# Designing a minibinder against an ABM domain-containing protein

Target sequence: MYAALVTLTIDPAQAPAAAAALMDDILPRIRSAPGFLTGYWLEPVDGRGFSMTVFETEEQAHAATPPAVGWTAPGVTIESVEFRRVAVAVP

Starting binder: MSVDEVFEALLRRFLEAARAGDLERMRRAAAALRRLRRRYGFSKESYYLLISAHSWFDTDNPEVQRLFDELNREFVEYYIANGGSEEARAYLRR

Predicted structure:
């Protein structure tokens, strides 16, 4: 199991468009990606967003996560993307 | 700059050309990526960046799509042939 950890910033002037892109495009793509297990998109604080998505394999986590290069969404800037093996998962 | 950082920079140029529909610039960036691969190989980190970028790439231009699909297939085949995982075959079908 591998987690993708994404931090991002949202331009407040474009927040509704960013929310729409998340709900209408990004979430459906990630949810349908091979090996998707679960995901958490935290409520932004001061325009700073964070998500953790979990996949069966490291390769699947990378393929399903928007790249640091060449990808854009309205009002969204990806600040970092990290990938970590899940050592322990408990309900 | 590391080899992975150079790969990322060249892939960025390729993607910028692709968004502009500039096939000639796409071919030049692809040629540079091939030269980098011949000289230094193709790392797992660069492979991960490539399949992510290819998976999230959208275009309505069939020639742009064809060039990126060809680049992706070529590099994924190289990765498999050079000690990559069998899982990588899933990314040839794009």
């Amino acid at each position: 199991m591998y987690a993708a950890l994404v931090t991002l910033t949202i331009d407040p002037a474009q927040a509704p468009a960013a929310a729409a892109a998340l709900m209408d495009d990004i979430l459906p793509r990630i949810r349908s990606a091979p090996g998707f297990l679960t995901g958490y998109w935290l409520e932004p604080v001061d325009g700073r967003g964070f998500s953790m998505t979990v996949f069966e394999t490291e390769e699947q986590a990378h393929a399903a996560t928007p790249p640091a290069v060449g990808w854009t969404a309205p009002g969204v800037t990806i600040e970092s993307v990290e990938f970590r093996r899940v050592a322990v998962a408990v309900p | 700059m590391s080899v992975d950082e150079v790969f990322e920079a060249l892939l960025r140029r390729f993607l910028e050309a692709a968004r502009a529909g500039d096939l000639e610039r796409m071919r030049r960036a692809a040629a540079a990526l091939r030269r980098l691969r011949r000289r230094y190989g193709f790392s797992k980190e660069s492979y991960y960046l490539l399949i992510s970028a290819h998976s999230w790439f959208d275009t309505d231009n069939p020639e742009v799509q064809r060039l990126f699909d060809e680049l992706n297939r070529e590099f994924v085949e190289y990765y498999i042939a050079n000690g990559g995982s069998e899982e990588a075959r899933a990314y040839l079908r794009r």

All structures here are computer models of the complex, and all outcomes are predictions drawn from them rather than measurements.

## The central helix and its neighbors

Round 1 makes W56F in the binder's third helix. The tryptophan touches target I26, R29, I30, A64 through P67 and W71, and hydrogen-bonds to the A64 backbone. Predicted binding is far weaker, so the starting design remains the parent, the best design so far. Phenylalanine loses I26, I30 and the hydrogen bond, probably because it is smaller and lacks the indole NH.

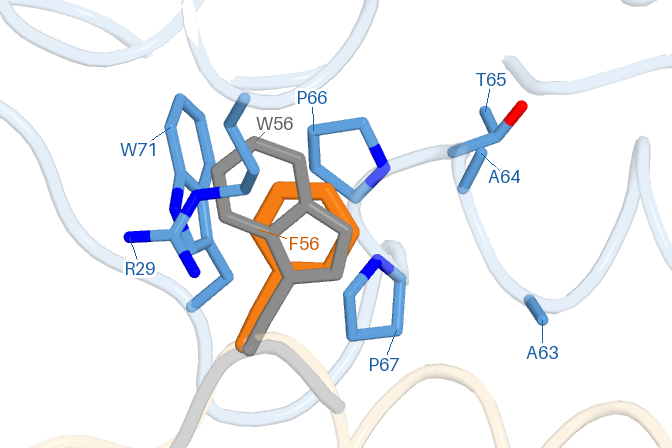
W56F, with the old side chain gray, the new one orange, and target residues including R29, A64 and W71 blue. The close-ups each come from a single predicted structure, whose polar contacts are dashed; a bond that most other predictions lack is treated as absent in the text.

Round 2 tests S55N, where the serine only grazes target R29 and A63. The result is a predicted gain, and this design becomes the parent. N55 hydrogen-bonds to the target's A63 backbone, suggesting that the longer amide spans a gap that serine cannot.

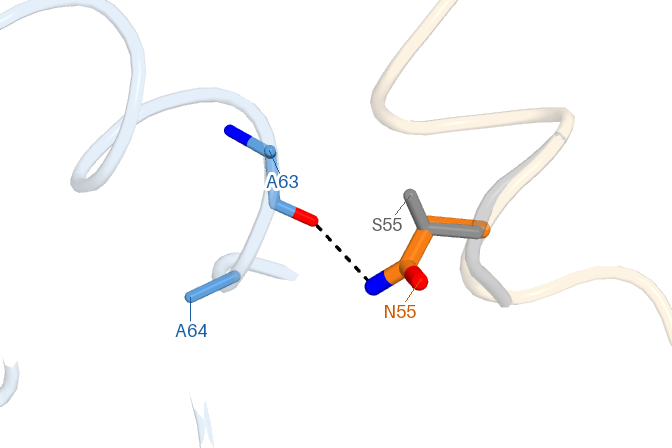
S55N beside target A63 and A64.

Round 3 combines I51V and Y91P, replacing two residues that rest against target A63. Predicted binding weakens, and both mutations are dropped. V51 still touches A63, but P91 has no lasting target contact. Proline may also disturb the binder's fifth helix, though the two effects cannot be separated.

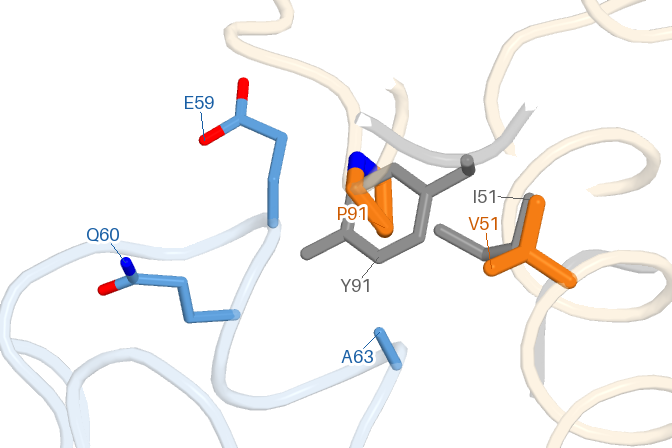
I51V and Y91P near target E59, Q60 and A63.

In round 4, E8Q removes a charge from a first-helix residue lying against target V69. Predicted binding is essentially unchanged, and the parent stays. Glutamine makes the same contact, which apparently does not depend on charge.

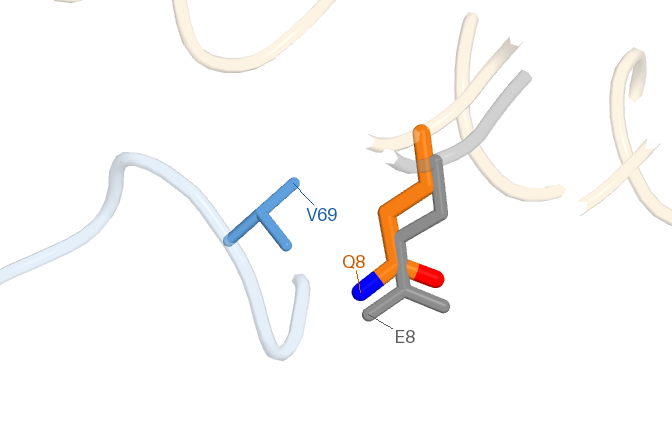
E8Q next to target V69.

Round 5 makes W56Q, replacing the ring that reaches from target I26 to W71. A large predicted loss follows, so W56 is retained. Glutamine hydrogen-bonds to the backbone of target A63 and T65 but packs only against P66, and binder D58 loses its salt bridge to target R29. Polar bonds seem a poor substitute for broad nonpolar contact here.

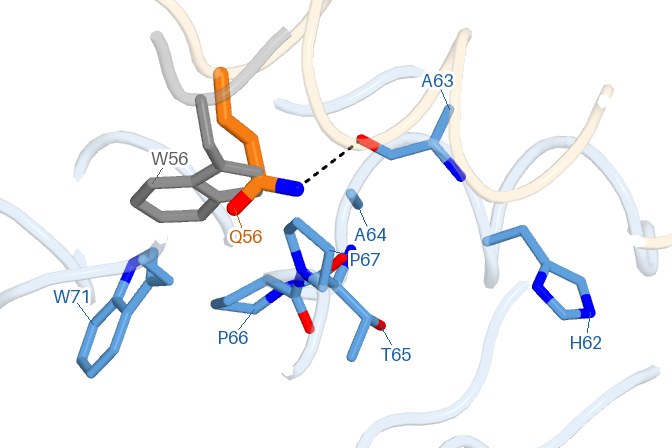
W56Q among target residues including A63, T65 and P66.

Round 6 pairs I51G with N55S. Both original residues meet target A63, one by packing and the other through a hydrogen bond. Predicted binding is much weaker, and the pair is rejected. Both interactions disappear, as does binder Y91's contact with A63, although the S55 backbone bonds to target R29. Undoing round 2 probably contributes, and glycine may loosen the helix as well.

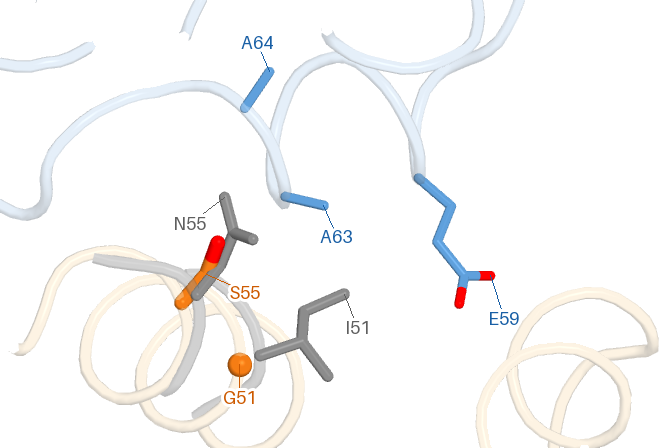
I51G and N55S near target E59, A63 and A64.

Round 7 applies W56F to the parent carrying N55, where tryptophan still covers the target patch around I26, I30 and A64. The predicted loss is again large, and the parent stands. Phenylalanine gives up the same contacts as before, and binder S52 loses its bond to the target T65 backbone. N55 apparently cannot compensate for the smaller ring.

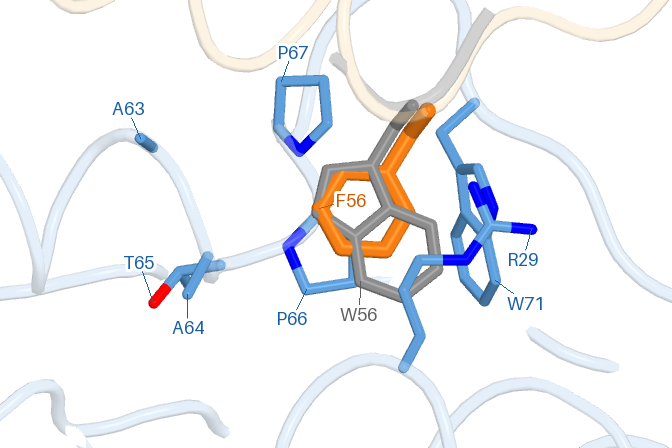
W56F with target R29, A63 through P67 and W71.

## The target's T65–W71 loop and the helices beside it

Round 8 introduces R19Y and Y47R. Binder R19 touches target G70 and bonds to its backbone, while Y47 packs against and hydrogen-bonds to target E59. Predicted binding is weaker, so neither is kept. Y19 preserves the G70 interactions, R47 forms a salt bridge with E59, and binder S85 loses its bond to E59. The charge pair may not repay the lost contacts, but neither mutation is tested alone.

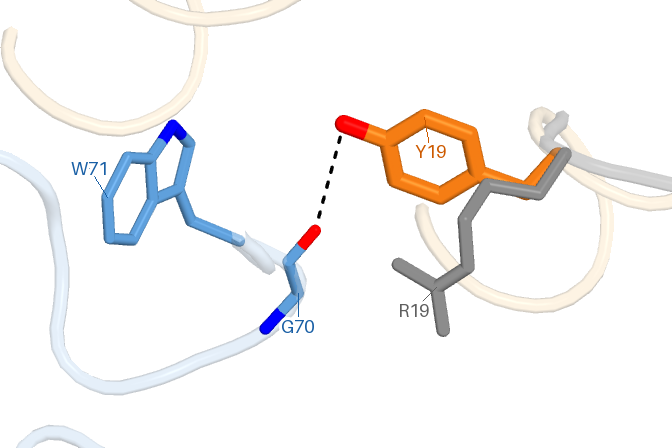
R19Y beside target G70 and W71.

Round 9 makes S52Y at a serine that hydrogen-bonds to the target T65 backbone. Predicted binding falls sharply, and serine stays. Tyrosine lies against target A64 through P67 and W71 and bonds to the W71 backbone, yet binder E8, R12 and L15 all lose target V69. The bulky ring probably makes room for itself by shifting the loop against the first helix.

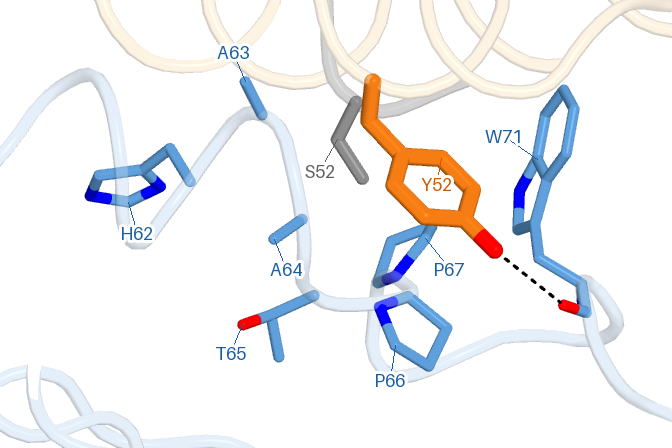
S52Y among target H62 through P67 and W71.

Round 10 joins Y48F, at a ring touching target E58, E59 and H62, with W56Y, at the ring bonded to the target A64 backbone. This gives a predicted loss and is set aside. F48 keeps its neighbors, while Y56 keeps the hydrogen bond but misses target I26 and I30. That shorter reach is a plausible cause, though this round alone cannot establish it.

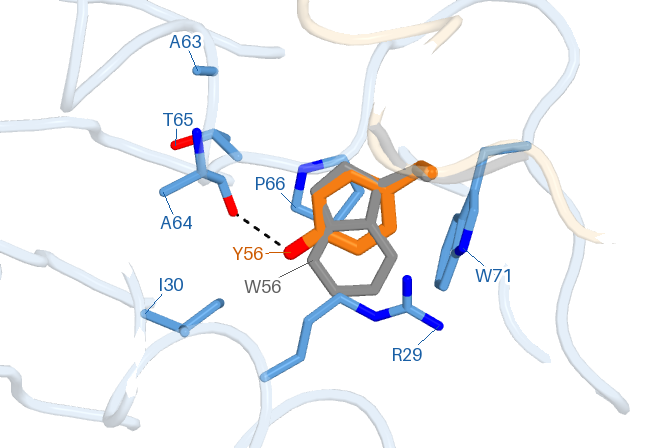
W56Y near target residues including R29, I30, A64 and W71.

In round 11, A53M lengthens a side chain that touches target P67. The prediction hardly moves, and the parent is retained. Methionine reaches both P67 and target V69, but binder L15 and L49 lose V69, so contact seems merely redistributed.

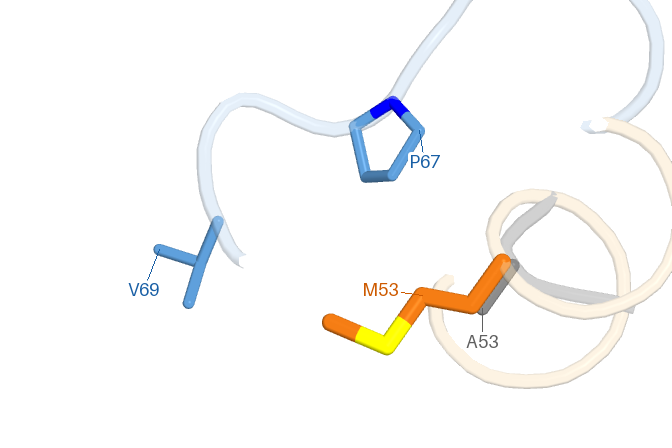
A53M with target P67 and V69.

Round 12 tests Y48F alone, removing the hydroxyl from the ring against target E58, E59 and H62. Predicted binding stays about level, and Y48 remains. Phenylalanine keeps all three contacts. The hydroxyl therefore looks dispensable, which points to W56Y as the source of the loss in round 10.

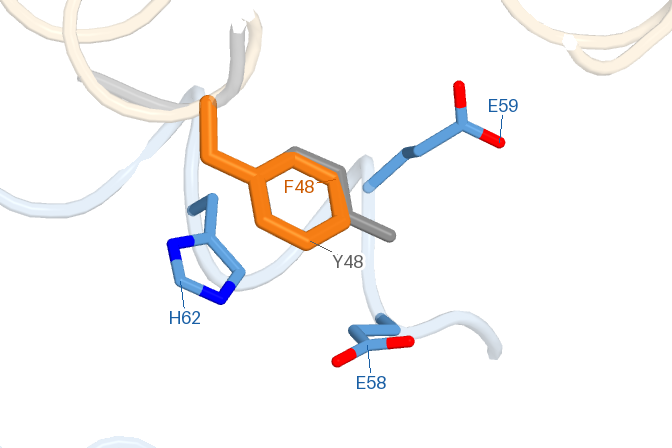
Y48F against target E58, E59 and H62.

Round 13 makes R12F, where arginine leans on target V69. There is no clear predicted change, and the mutation is not adopted. Phenylalanine adds target G70, but binder L15 loses V69 and binder A53 loses target P67, perhaps cancelling any benefit.

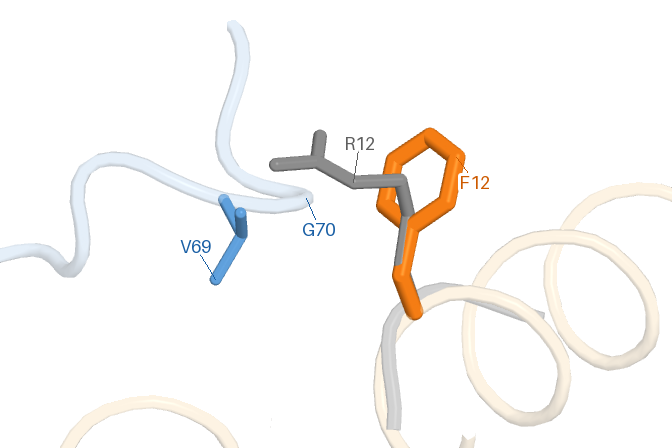
R12F beside target V69 and G70.

Round 14 tries D58I in a binder loop, at the aspartate that forms a salt bridge with target R29. Predicted binding is weaker, so D58 is kept. Isoleucine only brushes R29 and cannot pair with its positive charge, which likely explains the loss.

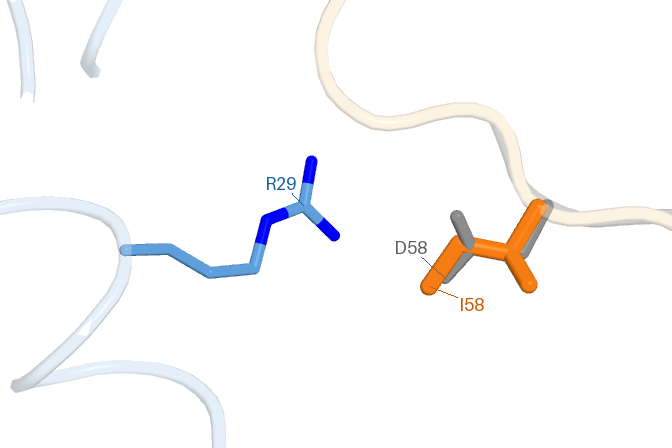
D58I next to target R29.

In round 15, Y48N puts a small amide in place of the ring across target E58, E59 and H62. The outcome is a predicted loss, leaving the parent in place. N48 touches only H62, and binder Y47 also loses its hold on E59. Together with round 12, this suggests that the ring's broad surface is what matters.

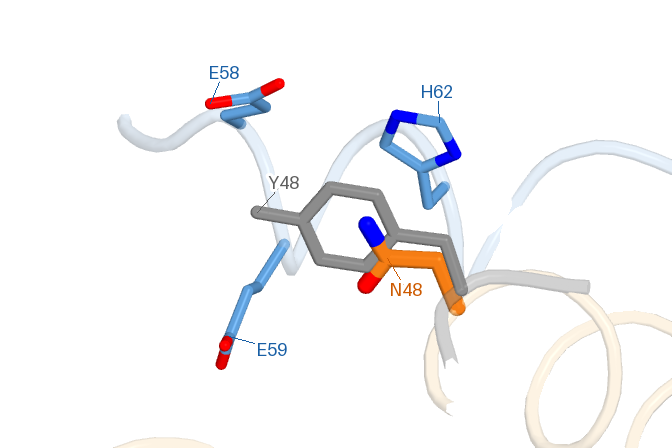
Y48N with target E58, E59 and H62.

## The edges of the interface

Round 16 combines E45A and A88S. Binder E45 has no persistent target contact, and A88 only skims target E59. Predicted binding is stronger, and both mutations pass into the new parent. S88 hydrogen-bonds to E59 in place of binder S85, and binder Y91 now touches E59 too. A45 still makes no stable contact, but removing a negative charge could ease the approach to the target's acidic E58 and E59. Either mutation, or both, may be responsible.

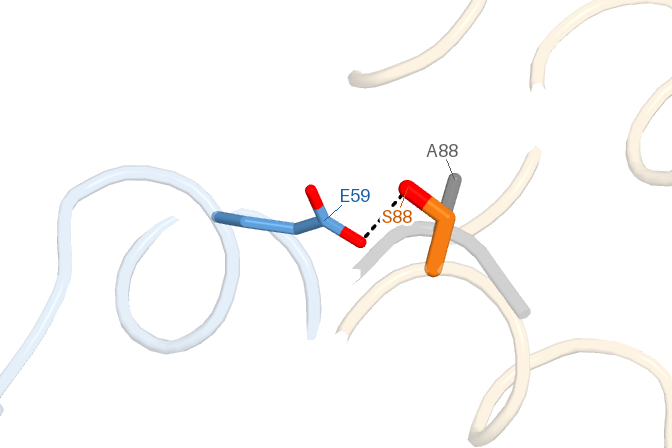
A88S beside target E59.

Round 17 makes R12E, reversing the charge of a residue against target V69. Predicted binding is about the same, so arginine stays. Glutamate also touches V69, suggesting that this contact needs only some side-chain carbon, which arginine, phenylalanine and glutamate all supply.

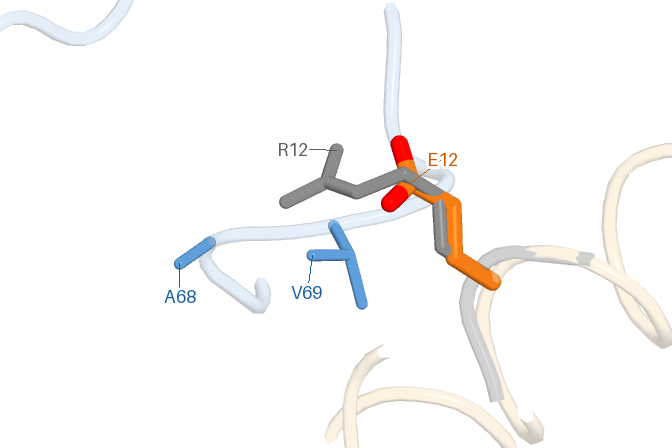
R12E near target A68 and V69.

Round 18 places A90R in the fifth helix, where alanine makes no sustained contact with the target. It brings a predicted gain and is carried forward. Arginine reaches target P34, and the binder's N55 backbone bonds to target R29, while binder E87 loses its contacts with target T57 and its packing against E59. Those N55 and E87 shifts also occur in round 17 without benefit, so the long side chain lying against the proline ring is the likelier cause.

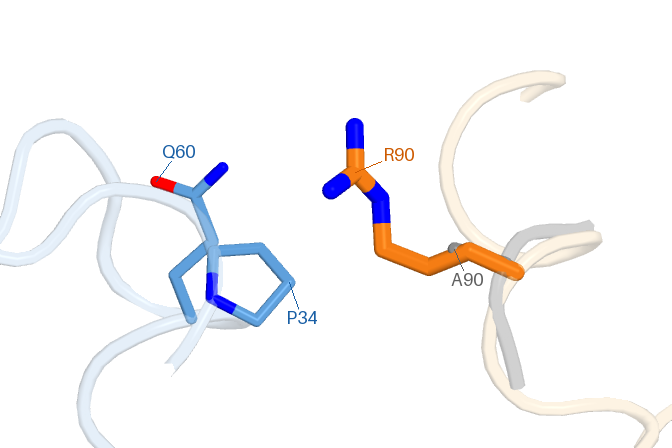
A90R with target P34 and Q60.

## The complete interface

The best design comes from round 18 and carries E45A, S55N, A88S and A90R. Its predicted binding is far stronger than that of the starting design, and its interface is modeled with confidence.

Final binder: MSVDEVFEALLRRFLEAARAGDLERMRRAAAALRRLRRRYGFSKASYYLLISAHNWFDTDNPEVQRLFDELNREFVEYYIANGGSEESRRYLRR

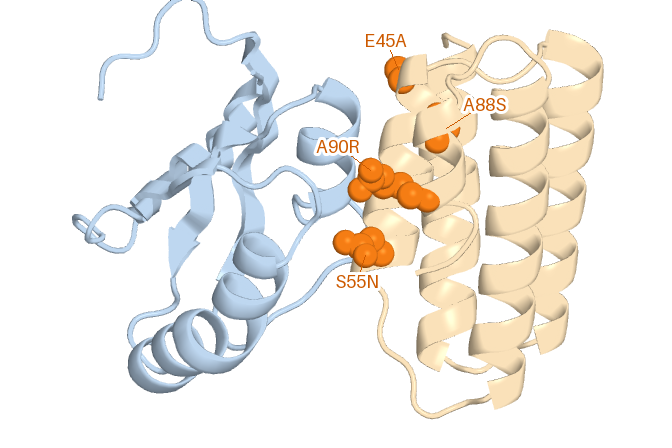
The final complex, with the target pale blue, the binder pale orange and side chains that differ from the start as orange spheres.

The predictions favor tryptophan at binder position 56 above all. Of the residues tried there, only it both reaches target I26 and I30 and bonds to the A64 backbone. Around it, they favor asparagine at 55 for the target A63 backbone, aspartate at 58 for target R29, a small serine at 52 for the target T65 backbone, and an aromatic ring at 48 across target E58, E59 and H62. At the edge, they favor a long arginine at 90 reaching target P34. Support for binder A45 and S88, and for keeping R19, Y47, I51 and Y91, comes only from paired mutations.

Binder positions 8, 12 and 53 tolerate the substitutions tried without a predicted gain. The changes to avoid, according to the models, are shrinking W56, removing the ring at 48, making 58 nonpolar and crowding the target loop with a bulky residue at 52.